Nanobody variants against a DUF1330 domain-containing protein

The target was a bacterial DUF1330 domain-containing protein. Its binding site lay on helices and combined alanine, proline and larger aliphatic side chains with a few polar and charged ones.

Target sequence: MSAYLVGDITITDAEAYAEYAKLVPSIIEKHAGRYLVRGGNAEIREGDWEPDRMVVLEFPSKQAAIDFLEDPAYAPVAAIRHANAETRLVLVEGYE

Starting nanobody (VHH) sequence: EVQLVESGGGLVQPGRSLTLSCAASGFSVSPNINGWYRQAPGKQRELVAAIRKKFIFYADSVKGRFTISRDNAKNSIYLQMNSLRPEDTALYYCALVAVYEDDGIYYLNMYWGQGTQVTVSS

Here is the predicted structure of the unmutated complex.
Amino acid sequence: MSAYLVGDITITDAEAYAEYAKLVPSIIEKHAGRYLVRGGNAEIREGDWEPDRMVVLEFPSKQAAIDFLEDPAYAPVAAIRHANAETRLVLVEGYE
Amino acid sequence: EVQLVESGGGLVQPGRSLTLSCAASGFSVSPNINGWYRQAPGKQRELVAAIRKKFIFYADSVKGRFTISRDNAKNSIYLQMNSLRPEDTALYYCALVAVYEDDGIYYLNMYWGQGTQVTVSS
């Protein structure tokens, strides 16, 4: 069952965040993940949620997404994002 | 062949200091990602401190007590550990995340040292 990491990222230092953005894709790929959304234009259709940079990653399983998040190589890369952006991130199981 | 050799671990009393060293060979410590990790008995390995270019990270549990540094001329990374506590007892690992760029794509390979034991006890 596929799993998804859904992120709403408010970048606070664009130059520093760009470092994270160029380093992270290979770690995602290592865990068989792929981008479905990577900062695409978002339109509010209902409600008052105003997302910034939206990211959706697909993984072949919830465990694969957890393995990505807990990869020791990811930890220092993720720290760059944490210092240079405010992130809301959820891991959610796919339908069927 | 990339090798990372840690040294400087030992048994110390609470409140004392230790300096860990990591000598790298086969790869330059700069401009890659360099980190110190630790694994206490029965716990998962955790990132303690990392350095890349101008960016420095510390885990909350060690902020203000530990300092990571890099000496490019000696191809070495250091961890200055002050005000040591019993909960800092762990096997400490030096790590290098080698960053390669090929055709506009960045790749990361992780290399580990063998670890050096730090024990903080009376």

Every structure and binding outcome here was computed rather than measured. Residues are numbered sequentially along each chain, not by an antibody scheme. All mutations were in the nanobody, and each mutant was built on and compared with the current lead, initially the starting design.

1. There was reason to expect that F55P with Y106K made binding weaker. In CDR2, F55 had rested against target A79, I80 and A83, whereas proline found no lasting contact. In CDR3, K106 kept the tyrosine's contacts with target K22 and S26 but lost L23. Losing either aromatic ring may have mattered.

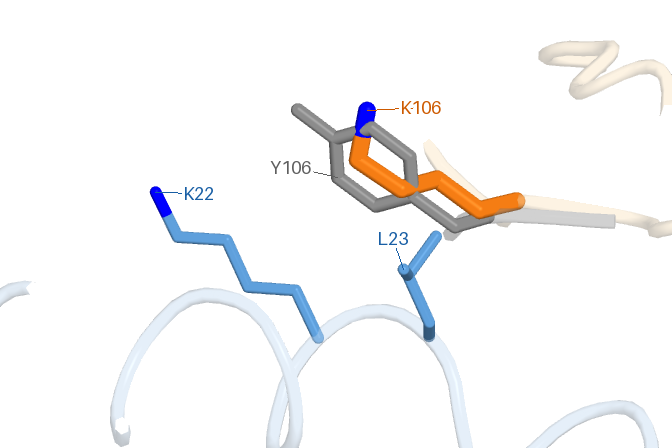
Y106K beside target K22 and L23, with the old side chain in gray, the new one in orange and target residues in blue. In every panel, a dashed line is a polar contact in that particular model; a bond that most other predictions lack is treated as absent in the text.

2. As a result of I33V and R52K, much predicted affinity was lost. I33 in CDR1 had packed against target P76, while R52 in CDR2 had formed a salt bridge with target E19 and touched L23. Both replacements were similar in chemistry but shorter. The mutant could not be placed reliably, so its contacts offered no explanation.

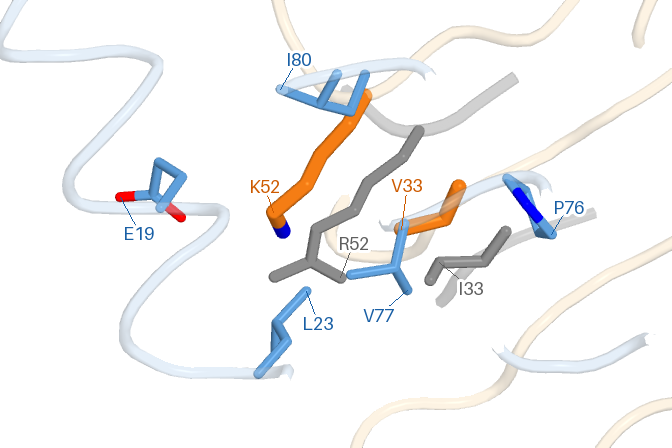
R52K and I33V with target E19, L23, P76, V77 and I80.

3. In terms of predicted binding, F57I with Y106E was a large step backward. The pair removed a CDR2 ring that had covered target A79 and a CDR3 ring that had lain against target K22 and L23. No dependable binding arrangement emerged, and the two effects could not be separated.

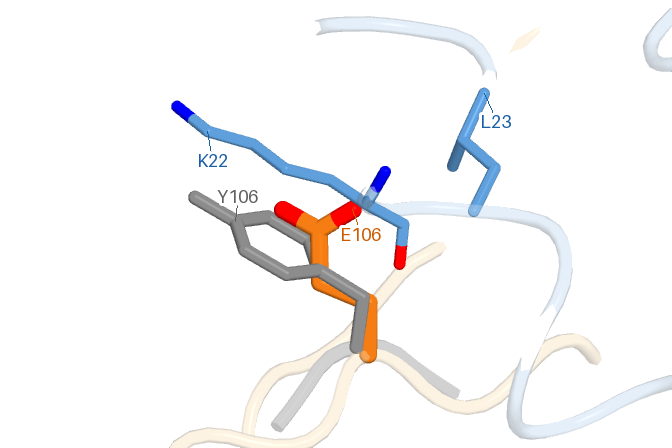
Y106E near target K22 and L23.

4. For the mutant carrying Y106E and Y107L, modelled binding was weaker than that of the current lead. E106 kept a backbone hydrogen bond to target S26 but no longer packed against K22 or L23, and it formed no salt bridge with that lysine. Position 107 only grazed target S26 before and after, while framework Y37 lost its packing against target P72.

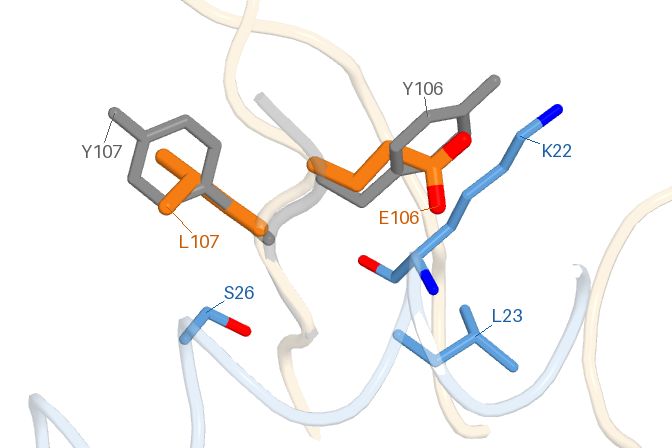
Y106E and Y107L with target K22, L23 and S26.

5. V97I with Y107T, both in CDR3, was expected to make binding stronger, and this mutant became the current lead. Valine had scarcely reached target A73, whereas isoleucine, one carbon larger, packed against A73 and P76. T107 still only brushed target S26, whose hydrogen bond passed from the backbone of binder Y106 to that of L108. Better nonpolar filling was a plausible cause, although V97I was not tested alone.

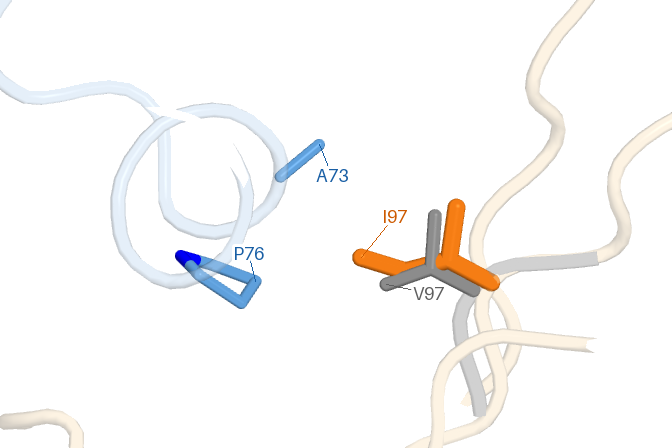
V97I beside target A73 and P76.

6. As a result of Y106D and M110V, computed affinity fell sharply. In CDR3, M110 had spanned target P72 and A73, but the shorter valine reached only A73. D106 kept its contact with target K22, adding packing against L23 and backbone hydrogen bonds to K22 and S26. The contacts alone therefore explained the size of the drop poorly.

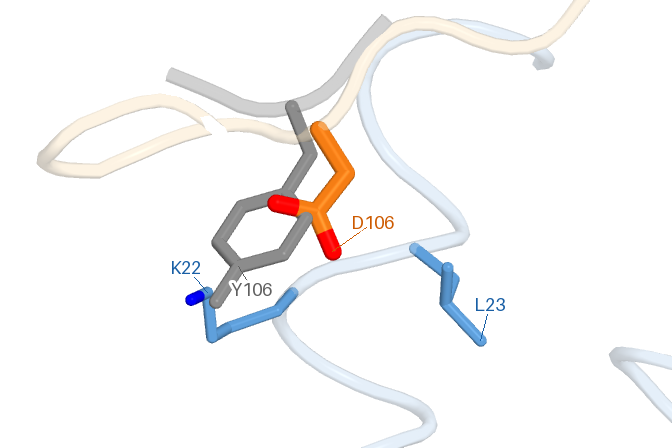
Y106D near target K22 and L23.

7. In terms of modelled binding, I33L with I97S was a major setback. L33 still met target P76, but the small, polar S97 gave up the isoleucine's hold on A73 and P76, consistent with a need for nonpolar bulk there. Binder F55 also lost target A83, and binder L108 lost target I27.

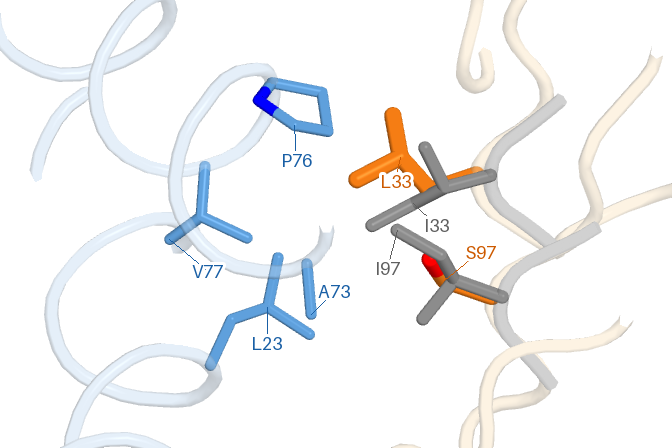
I33L and I97S with target L23, A73, P76 and V77.

8. The mutant with S30E and N34V was predicted to bind more strongly than the current lead, and replaced it. Neither CDR1 position made a persistent target contact before or after, so the contacts did not explain the gain. An indirect effect on the loop's shape was one possibility.

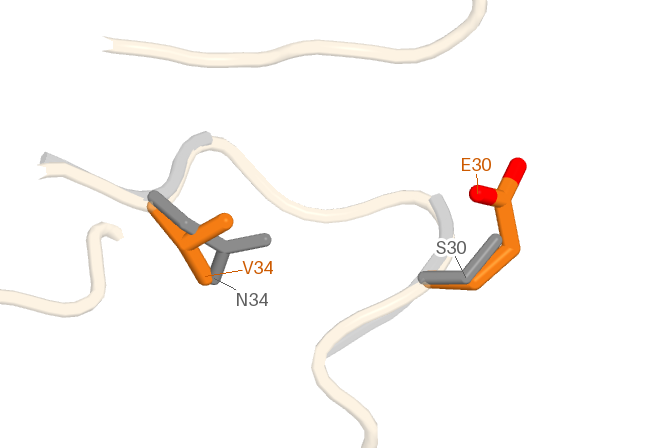
S30E and N34V, with no target residue close enough to be drawn.

9. There was reason to expect that F55L with D102T weakened binding. Leucine retained target I80 but not A79 or A83, suggesting that it covered this helix less well than the broad phenyl ring. Position 102 in CDR3 had no regular target contact in either form, while binder Y106 picked up target L23.

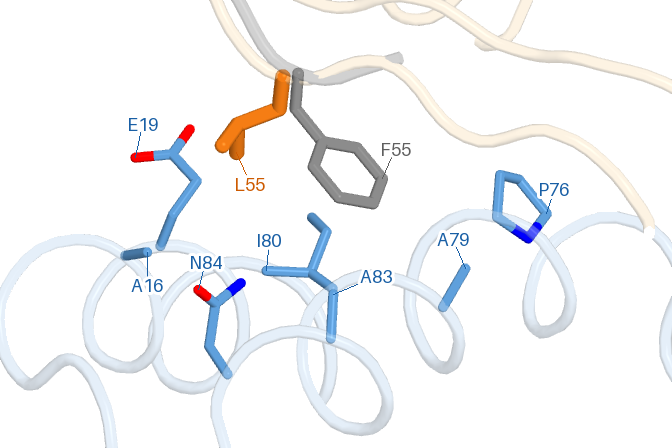
F55L with target residues including A79, I80 and A83.

10. As a result of R52H and L108Y, predicted affinity was lost. H52 packed against target E19 and L23, with a hydrogen bond to E19 replacing the salt bridge. Y108 kept target L23 and I27, but traded a backbone hydrogen bond to S26 for packing there and a hydrogen bond to the L23 backbone. Binder F55 shifted from target A79 and A83 toward A16 and E19. The contacts singled out neither mutation.

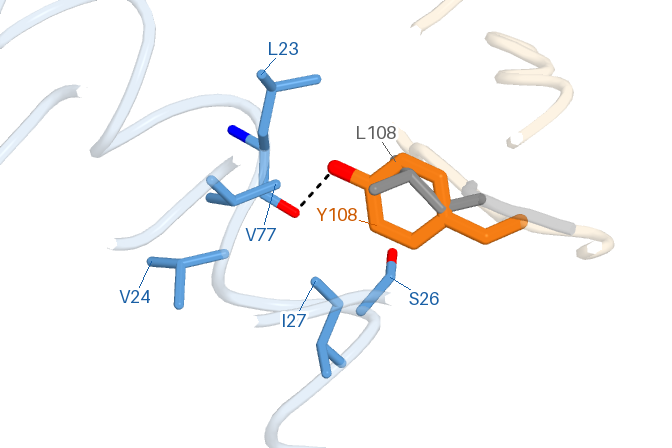
L108Y with target residues including L23, S26 and I27.

11. In terms of computed binding, F55Y with V99N fell far behind the current lead. Y55 touched target A16 in place of A79, I80 and A83, and N99 in CDR3 hardly reached target L23, against which valine had packed. Both mutations put polar groups where the contacts had been nonpolar, which may have been the cost.

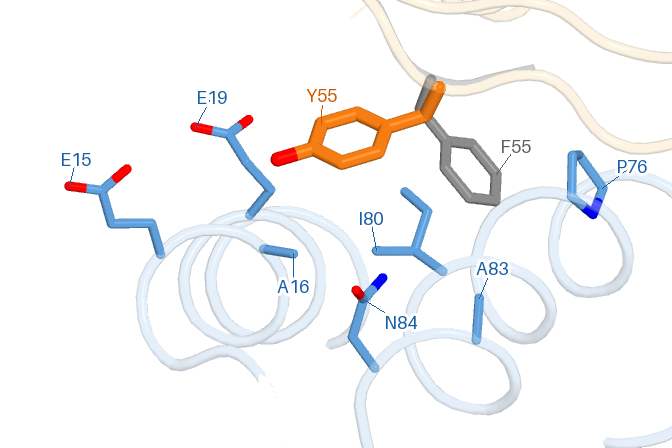
F55Y with target residues including A16, I80 and A83.

12. For the mutant carrying L108S and M110E, predicted binding was far weaker than that of the current lead. L108 had covered target L23 and I27, and M110 had covered target P72 and A73. The mutant's placement was too uncertain to assign contacts, but a small polar residue and a charged one probably suited these hydrophobic patches poorly.

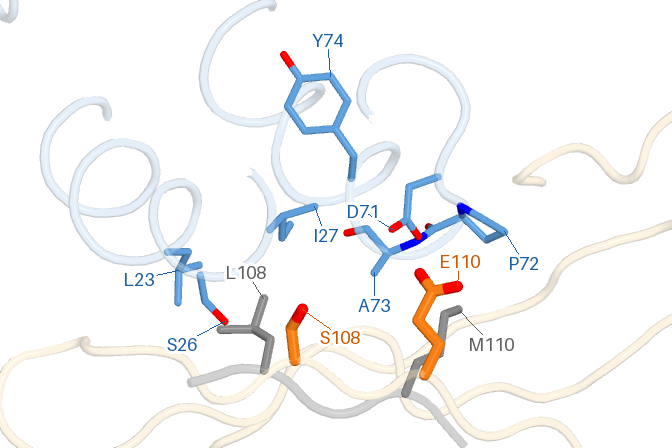
L108S and M110E laid onto the current lead's pose, with target residues including L23, I27, P72 and A73.

13. R52Y with Y100T was expected to strengthen binding, and this mutant became the current lead. Y52 hydrogen-bonded to target E19, kept L23 and added I80, while binder K53 now supplied a salt bridge to E19. Binder F55 moved from target A79 and A83 to A16 and E19, and binder Y106 gained target L23. Position 100 in CDR3 made no lasting contact either way. Tyrosine plausibly suited this mixed polar and nonpolar spot, although its effect was not isolated.

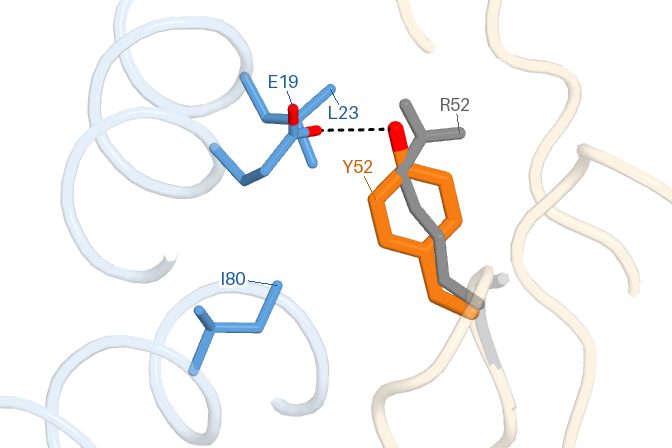
R52Y with target E19, L23 and I80.

14. As a result of K54S and V99D, modelled affinity dropped steeply. Light contacts of K54 in CDR2 with target E15 and of V99 with target L23 disappeared, and binder Y106 came away from target K22 and L23. A carboxylate near the target's leucine may have unsettled CDR3, though losing a positive charge near E15 could also have contributed.

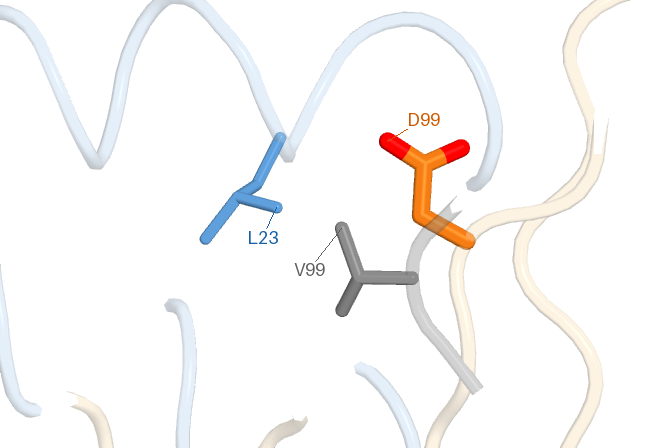
V99D near target L23.

15. In terms of predicted binding, K53S with L108Y was a large step backward. S53 in CDR2 lost the salt bridge to target E19. Y108 again packed against target L23, S26 and I27 and hydrogen-bonded to the L23 backbone. The missing charge pair was a plausible cause, but both mutants containing L108Y fared worse, so the bulkier ring may have shared the blame.

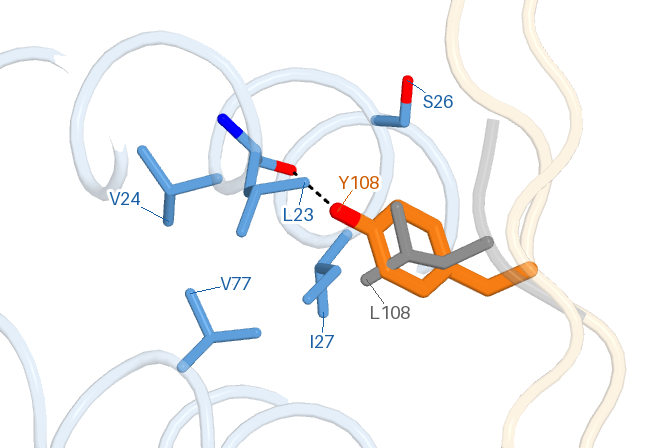
L108Y among target L23, V24, S26, I27 and V77.

16. For the mutant with T107S and M110L, computed binding was about on par with that of the current lead, which was kept. S107 skimmed target S26 as threonine had, and L110 preserved the packing against target P72 and A73. Leucine appeared to be an adequate nonpolar substitute for methionine.

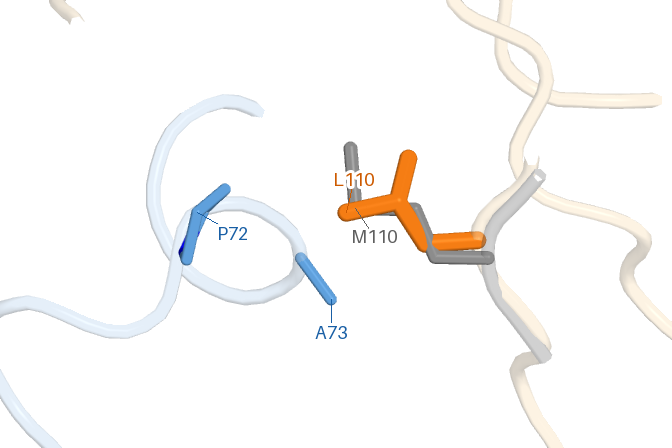
M110L beside target P72 and A73.

The best design overall was mutant 13, which carried S30E, N34V, R52Y, V97I, Y100T and Y107T. It was predicted to bind far better than the starting design, and its interface was modelled with confidence.

Final nanobody sequence: EVQLVESGGGLVQPGRSLTLSCAASGFSVEPNIVGWYRQAPGKQRELVAAIYKKFIFYADSVKGRFTISRDNAKNSIYLQMNSLRPEDTALYYCALIAVTEDDGIYTLNMYWGQGTQVTVSS

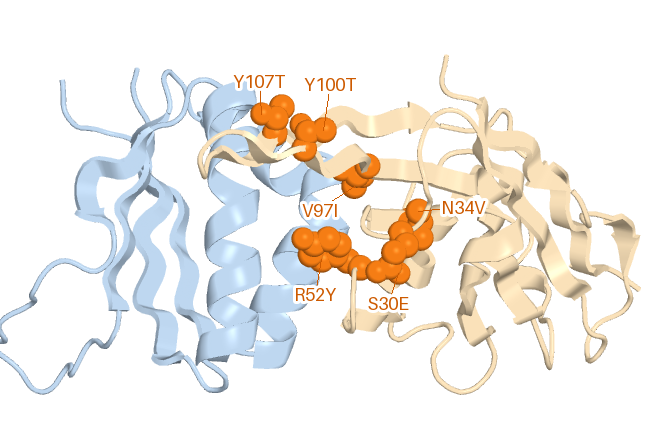
The whole final complex, with the target in pale blue, the nanobody in pale orange and side chains that differ from the start as orange spheres.

Against this target, the predictions favored broad nonpolar coverage. Target P72, A73, A75 and P76 were covered by binder I33, I97 and methionine or leucine at 110, together with framework Y37, L47 and W112. Target K22, L23 and I27 were best served by tyrosine at binder position 106 and leucine at 108. In CDR2, the preferred combination was Y52 linking target E19 to L23 and I80, a positive K53 pairing with E19, and phenylalanines at 55 and 57 against target I80 and A79, respectively.

The predictions disfavored small polar or charged residues at binder positions 97, 99, 108 and 110, charged residues at 106, tyrosine at 108, and each replacement tried for F55 or F57. Because mutations always came in pairs, these single-position preferences remained inferences.